# Reading a nanobody interface, substitution by substitution

The target is a nucleotidyltransferase domain-containing protein from Bacillota, possibly a single domain of a longer chain.

Target sequence: MVRSFAEAAAVIRTTVMDKYPQVSRAFIFGSFADGVQTADSDLDVLIETRVAMGLSFLSLIQDIERAAGLVVDVITTRQALELESKFGYEITKKARIVYERAED

Starting nanobody: EVQLVESGGGLVQPGGSLRLSCAASGGTGRTLVMGWFRQAPGKEREFVAAIFVRGGSTAYADSVKGRFTISADNSKNTAYLQMNSLKPEDTAVYYCAKVDRGMRTDWGQGTLVTVSS

Computed backbone of the complex, before any changes:
């Protein structure tokens, strides 16, 4: 079970790099990004995509959950901006990058 | 069909406390965020608090920070708003909101909170 930012970042990088070419960048937000995670914390992941994820979105969540051993929420940068517009969230400002795909 | 049922509203004196509940049922989308908004007479609806129901990330309006606490019980599809140190300016109808992964928002019918001597 992942317990640290570094462990979570490694799981996300490994999962995304080979299997999810749609993902251009990935970030952690929430308790893991703030350094206040507990044994009961879920992992919050923000992704930037080059193209729509479609059904791959569900498989990405499942792959990260399986590798991390805890509950994972994944949102896109578009969803984060909509949440910030509707609510008082500061997701994109506080998110910490853990993966960036090299340019082709 | 999504149904949101708020409870816990009422009349309270300044400095008092109330705990609001919002139970969600039905719907086809997985809940991403639950939150609270309020509308005072003659004013626009304003954001109060929100929480990611699985990850636990919260946001608060500046006017309630340090006084209100939002929480969620994902197993019961329920969000709670603990309101402490209540002021007359907190008087409003409080609405629960639920946002699913498709960014569709559902609203409750509201519960009245009156803070008055």
């Amino acid at each position: 079970m992942v317990r640290s930012f570094a462990e979570a970042a490694a799981v996300i990088r490994t999962t995304v790099m080979d299997k999810y070419p749609q993902v251009s960048r990935a970030f952690i937000f929430g308790s893991f990004a703030d350094g206040v995670q507990t044994a009961d914390s879920d992992l919050d992941v923000l992704i930037e995509t080059r193209v729509a994820m479609g059904l791959s979105f569900l498989s990405l969540i499942q792959d990260i959950e399986r590798a991390a051993g805890l509950v994972v929420d994944v949102i896109t940068t578009r969803q984060a901006l909509e949440l910030e517009s509707k609510f008082g969230y500061e997701i994109t400002k506080k998110a910490r990058i853990v993966y960036e795909r090299a340019e082709d | 069909e999504v149904q949101l049922v708020e409870s816990g509203g009422g009349l309270v004196q300044p400095g008092g406390s109330l705990r609001l509940s919002c139970a969600a049922s039905g719907g086809t989308g997985r809940t991403l965020v639950m939150g609270w908004f309020r509308q005072a007479p003659g004013k626009e609806r304003e954001f109060v608090a929100a929480i990611f129901v699985r990850g636990g990330s919260t946001a608060y309006a500046d006017s309630v920070k340090g006084r209100f606490t939002i929480s969620a019980d994902n197993s019961k599809n329920t969000a709670y708003l603990q309101m402490n140190s209540l002021k007359p300016e907190d008087t409003a109808v409080y609405y629960c909101a639920k946002v699913d992964r498709g960014m569709r928002t559902d609203w409750g019918q509201g519960t009245l909170v009156t803070v008055s001597s």

The target's site includes helix residues L83 and K86, a loop carrying F87, G88 and Y89, a nearby loop with F29 and G30, and an acidic patch at E65 and D73. Both chains are numbered sequentially, without an antibody numbering scheme.

All structures and binding outcomes here are computed, and none is measured. Each round alters the current lead, the best design so far, and is compared with it.

## Round 1

Problem: The binder's V33, in CDR1, rests against target L83, F87 and Y89. What does V33I do?

Solution: The variant is expected to be a weaker binder and is set aside. The model cannot place it reliably on the target, which suggests that this hydrophobic cluster has little room for an extra carbon.

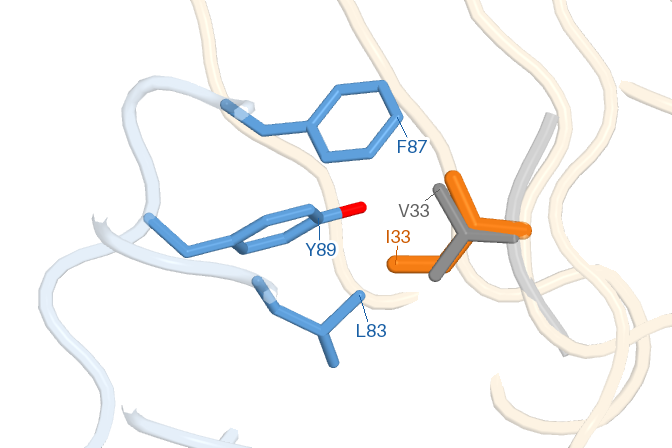
V33I beside target L83, F87 and Y89, with the old side chain gray, the new one orange and target residues blue. These views use one predicted model apiece and draw its polar contacts as dashes; some don't hold up in repeat predictions, and the text doesn't count them.

## Round 2

Problem: In the binder's CDR3, V99 touches target F87, while R101 lies against F57 and hydrogen-bonds to Q79 and the V74 backbone. How do V99I and R101S fare together?

Solution: The pair is predicted to be tolerated, with no clear gain, so the lead stays. I99 adds target L83, S101 keeps only its backbone bond to Q79, and binder A50 loses a backbone bond to Y89. Gains and losses may cancel.

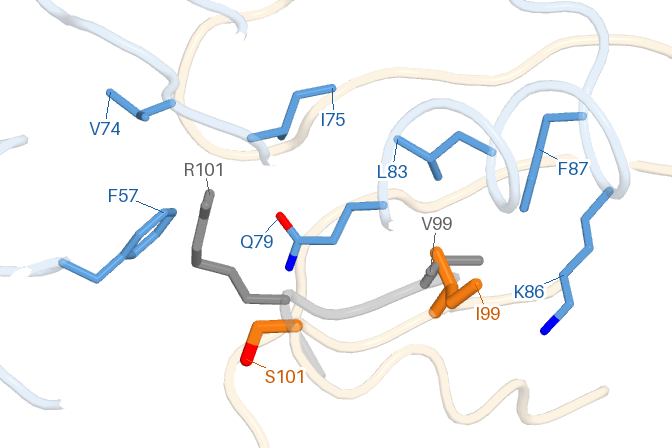
V99I and R101S near target F57, V74, Q79, L83 and F87.

## Round 3

Problem: In CDR1, binder R30 grazes target I61 and binder L32 leans on I75. What follows from R30L with L32T?

Solution: Predicted affinity falls, and the lead is unchanged. Neither new residue holds a lasting contact with the target. Losing leucine's hydrophobic packing is a plausible cause, though the substitutions are not separated.

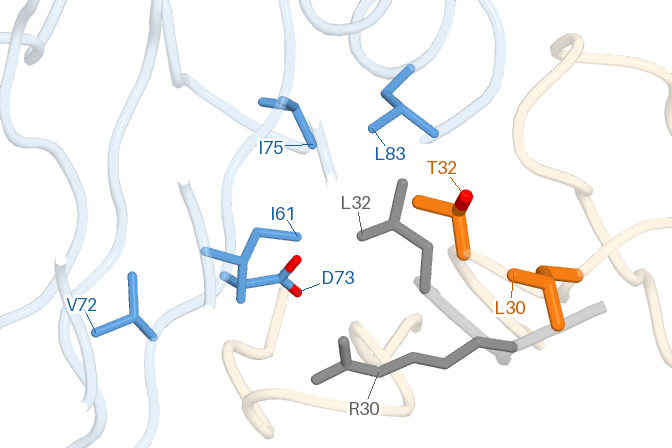
R30L and L32T near target I61 and I75.

## Round 4

Problem: In CDR2, binder F52 contacts target F29, I75, L83, Y89 and I91, while S57 offers only a backbone hydrogen bond to Y89. What happens with F52M and S57Y?

Solution: This design is expected to be a much stronger binder and becomes the current lead. M52 keeps F29, Y89 and I91, Y57 lies against F29, G30 and Y89, and both retain their backbone bonds to Y89. Binder L32 leaves I75, and A50 loses its backbone bond. The tyrosine ring may cover surface that serine cannot reach while flexible methionine adapts beside it, but the credit belongs to the pair.

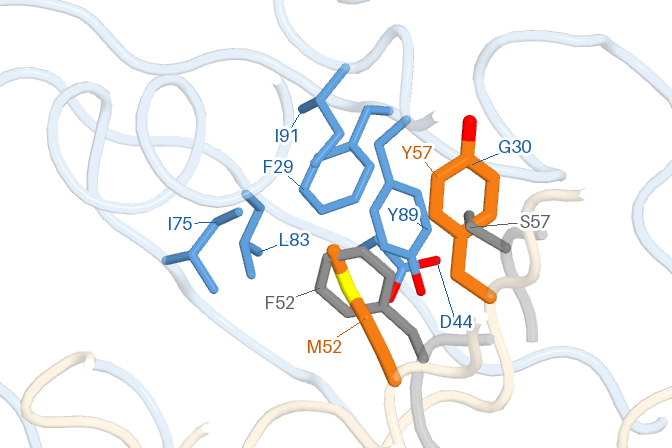
F52M and S57Y among target F29, G30, Y89 and I91.

## Round 5

Problem: Binder V99, in CDR3, touches only target F87. How does V99M compare?

Solution: Predicted affinity rises, and M99 joins M52 and Y57 in the current lead. The longer side chain spans target E82, L83 and F87, probably filling space that valine leaves open. Binder F37 gains K86, A97 gains F87, and A50 recovers its bond to Y89. Meanwhile, binder M52, A59 and M103 give up I91, G88 and L83, respectively.

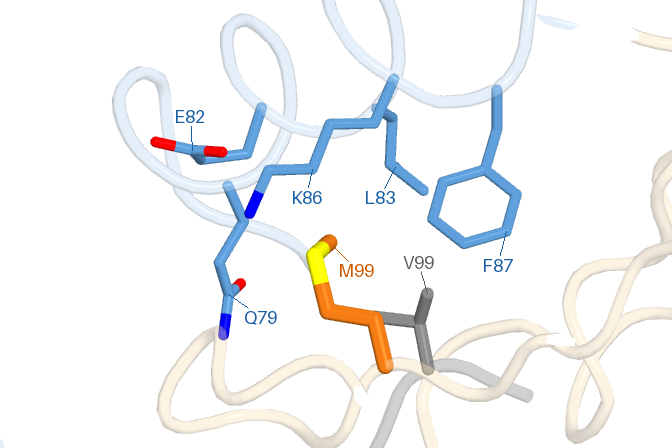
V99M beside target E82, L83 and F87.

## Round 6

Problem: Binder M52 now meets target F29, L83 and Y89, and Y57 meets F29, G30 and Y89. With M99 present, what comes of restoring the original residues through M52F and Y57S?

Solution: The reversion ranks lower, so M52 and Y57 stay. F52 adds target D73 and I75, S57 hydrogen-bonds to D44, and binder L32 and G55 also gain contacts. These apparently do not make up for losing the tyrosine's packing or the methionine's fit.

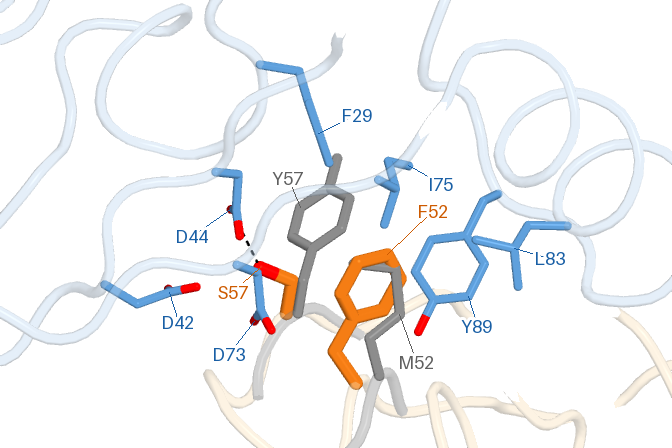
M52F and Y57S near target F29, D44, D73, I75 and Y89.

## Round 7

Problem: Binder G35, in CDR1, only brushes target F87. What is the effect of G35R?

Solution: It is predicted to be severely damaging and is dropped. No dependable bound arrangement emerges. A long, charged side chain probably intrudes on the space that the F87 ring occupies.

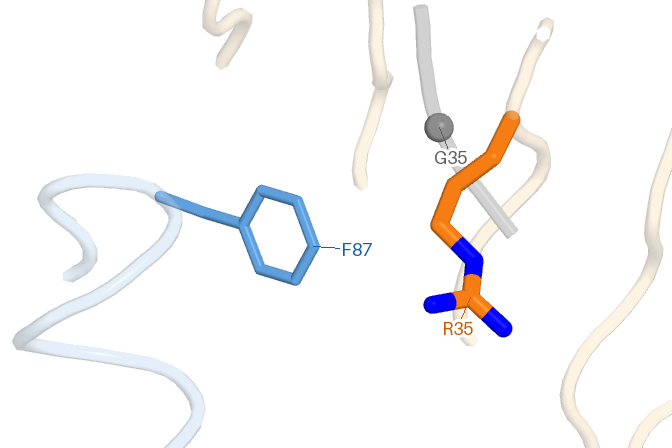
G35R beside target F87.

## Round 8

Problem: Binder V33 still sits against target L83, F87 and Y89. How does V33L fare?

Solution: Predicted affinity falls sharply, and valine stays. L33 keeps only F87, while binder F37, A97 and M99 lose K86, F87 and L83, respectively. As with isoleucine, a slightly larger side chain seems to disturb a close fit.

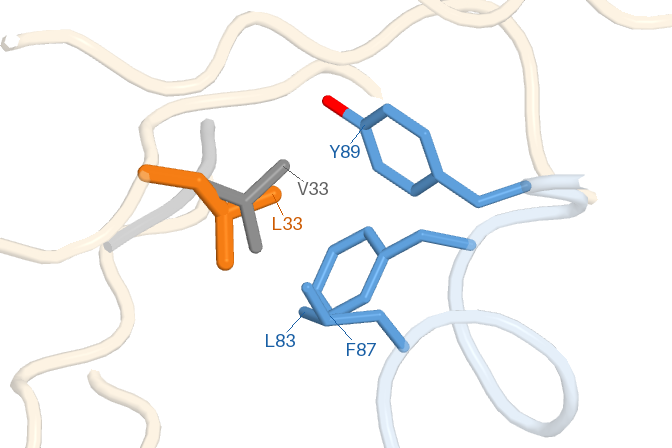
V33L beside target L83, F87 and Y89.

## Round 9

Problem: Binder A50, in CDR2, touches target F87 and Y89 and bonds to Y89 through its backbone. What does A50L bring?

Solution: The variant ranks far lower and is not kept. Its position on the target becomes uncertain. Leucine suits aromatic neighbours chemically, so the likelier difficulty is its size.

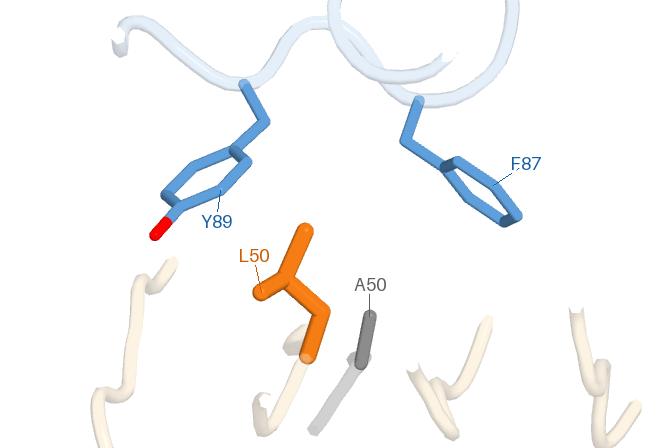
A50L beside target F87 and Y89.

## Round 10

Problem: In CDR3, binder A97 touches target F87, and M103 lies along R78, Q79 and E82. What results from A97W with M103L?

Solution: A much weaker binder is expected, so both are discarded. The new residues keep the same partners, and binder A59 gains G88. However, binder V33 and A50 lose F87, and F37 loses K86. Bulky tryptophan may push F87 out of place, although M103L could also contribute.

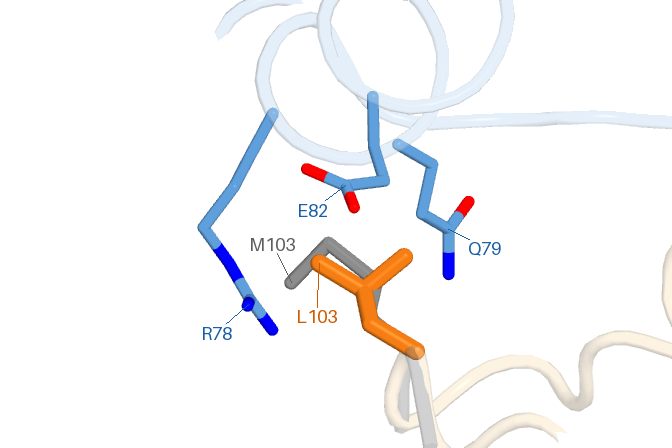
M103L beside target R78, Q79 and E82.

## Round 11

Problem: Binder A50 sits against target F87 and Y89. R54, also in CDR2, forms a salt bridge with E65, hydrogen-bonds to the V72 backbone and touches D73. How do A50M and R54N fare?

Solution: The pair is predicted to be highly damaging and is rejected. The modelled complex is too uncertain to read contacts from. Methionine may crowd the aromatic rings, and neutral asparagine cannot form the salt bridge. Either could be responsible.

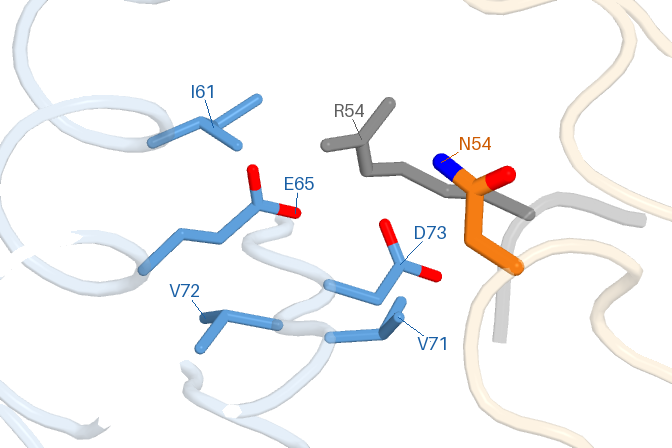
R54N near target E65, V72 and D73.

## Round 12

Problem: Binder A50 contacts target F87 and Y89, while Y57 covers F29, G30 and Y89. What happens with A50E and Y57W?

Solution: Predicted affinity falls steeply, leaving the lead in place. The model finds no trustworthy binding mode. Glutamate would put bulk and charge against aromatic rings, in keeping with the other enlargements at position 50, but tryptophan's share is unknown.

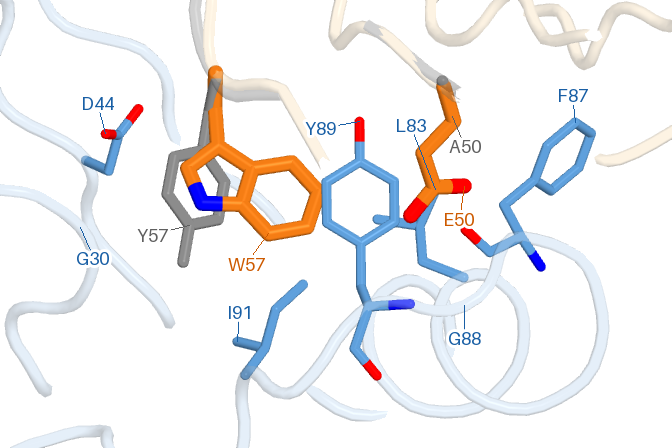
A50E and Y57W, laid onto the current lead's pose, near target G30, F87 and Y89.

## Round 13

Problem: Binder G55, in CDR2, makes only glancing contact with target D42 and D73. What does G55Y change?

Solution: The design ranks far lower, and glycine stays. Y55 lies against target D42, V71 and D73 and hydrogen-bonds to the V72 backbone. Yet binder R54 loses V72 and D73, and M52 loses F29. The ring appears to win its contacts by displacing its neighbours, and the loop may also need glycine's flexibility.

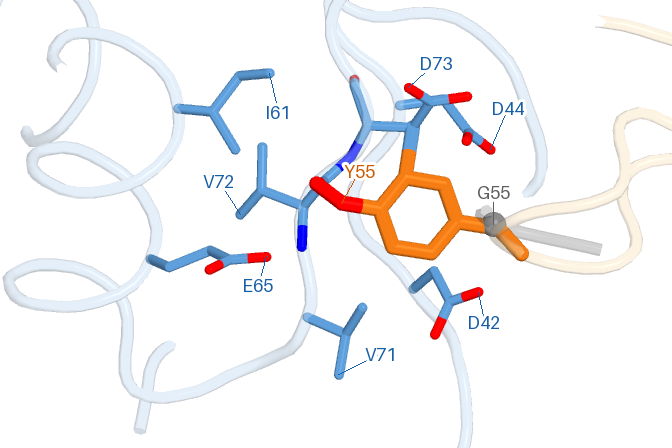
G55Y near target D42, V71, V72 and D73.

## Round 14

Problem: In CDR2, binder R54 engages target E65, V72 and D73, while T58 hardly reaches Y89. How do R54K and T58P compare with the current lead?

Solution: Predicted affinity is about level, and neither is adopted. K54 keeps the E65 salt bridge and the V72 and D73 contacts, and adds V71. P58 remains marginal to the interface. Preserving the positive charge probably explains the tolerance at position 54.

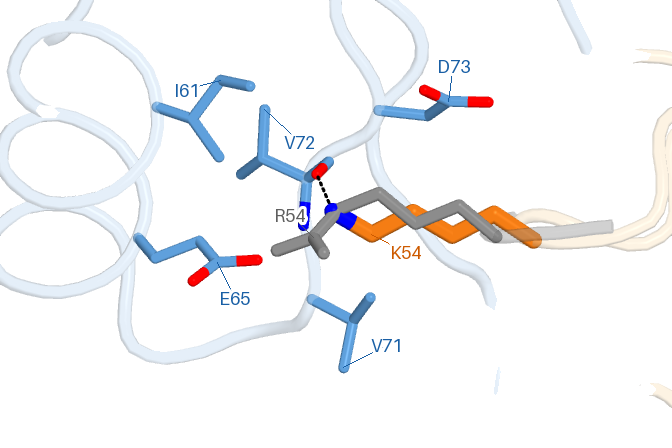
R54K near target E65, V71, V72 and D73.

## Round 15

Problem: Binder R54 pairs with target E65 and contacts V72 and D73. What does R54K do alone?

Solution: It is predicted to be tolerated without improving on the lead, which keeps arginine. Lysine makes the same contacts as in the previous round. Either long, positive side chain seems to suit this acidic patch, and T58P appears to have made little difference.

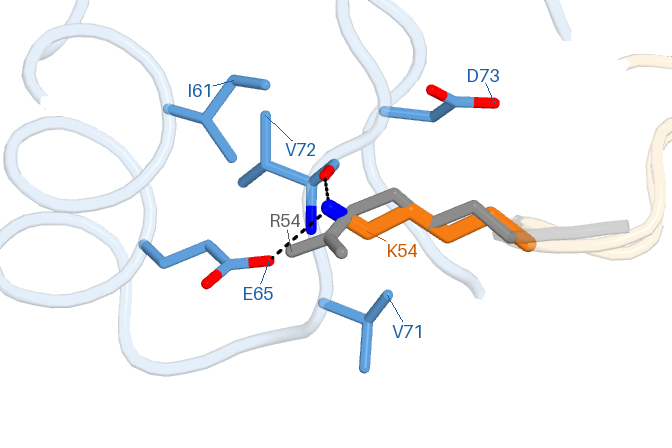
R54K on its own near target E65, V71, V72 and D73.

## Round 16

Problem: Binder G35 lies at the edge of contact with target F87. What follows from G35P?

Solution: The variant is expected to be a far weaker binder and is set aside. P35 presses on F87 and binder Y57 gains I91, but binder F37, F47 and A97 lose K86, G88 and F87, respectively. Like arginine, proline probably takes up space the target needs, and it may also distort the binder's strand.

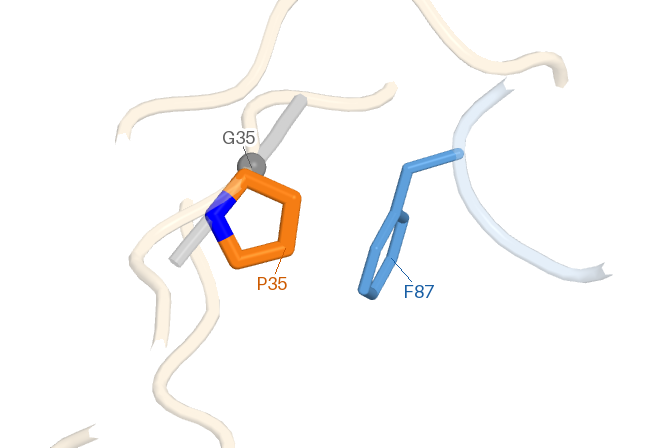
G35P beside target F87.

## Round 17

Problem: Binder L32 now rests on target Q79 and L83, and Y57 on F29, G30 and Y89. What comes of L32E with Y57H?

Solution: The pair is predicted to be strongly damaging and is not carried forward. No convincing complex is modelled. A charge beside L83 and a smaller, more polar ring beside F29 could each erode hydrophobic packing.

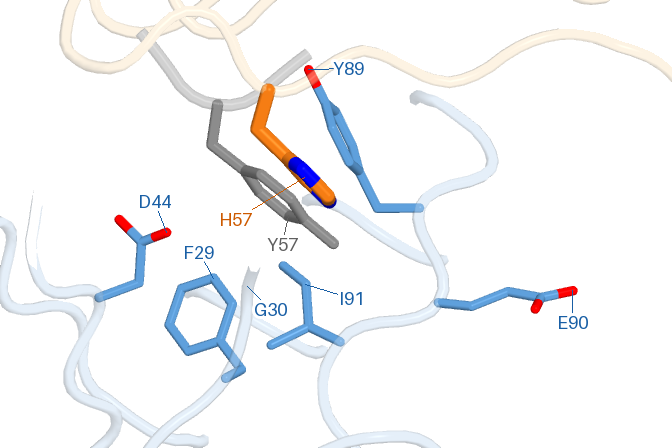
Y57H near target F29, G30 and Y89.

## What this target wants from a binder

The best design overall carries F52M, S57Y and V99M. It ranks far higher than the starting nanobody, and its interface is predicted with confidence.

Final sequence: EVQLVESGGGLVQPGGSLRLSCAASGGTGRTLVMGWFRQAPGKEREFVAAIMVRGGYTAYADSVKGRFTISADNSKNTAYLQMNSLKPEDTAVYYCAKMDRGMRTDWGQGTLVTVSS

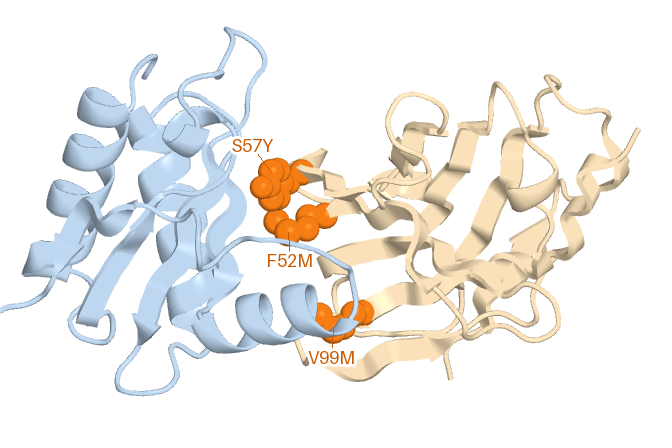
The whole final complex, with the target pale blue, the binder pale orange and the side chains that differ from the start as orange spheres.

The predictions favor a close hydrophobic fit around target L83, F87 and Y89. Binder V33, F37, F47, A50, A97 and M99 surround F87, while the CDR2 backbone hydrogen-bonds to Y89 at positions 50, 51, 52 and 57. Extra reach is favored at position 99, where methionine extends to target E82 and L83. Methionine at 52 and tyrosine at 57 are favored as a pair against target F29 and Y89.

At the acidic patch, binder position 54 suits arginine or lysine, either of which pairs with target E65. Leucine remains the safer choice at 32, though its polar replacements are tried only alongside other substitutions.

The predictions favor keeping binder V33, G35, A50 and G55 small, and probably A97 too. Avoid added bulk or charge at these positions, and be wary of a new contact that comes at the expense of those around it.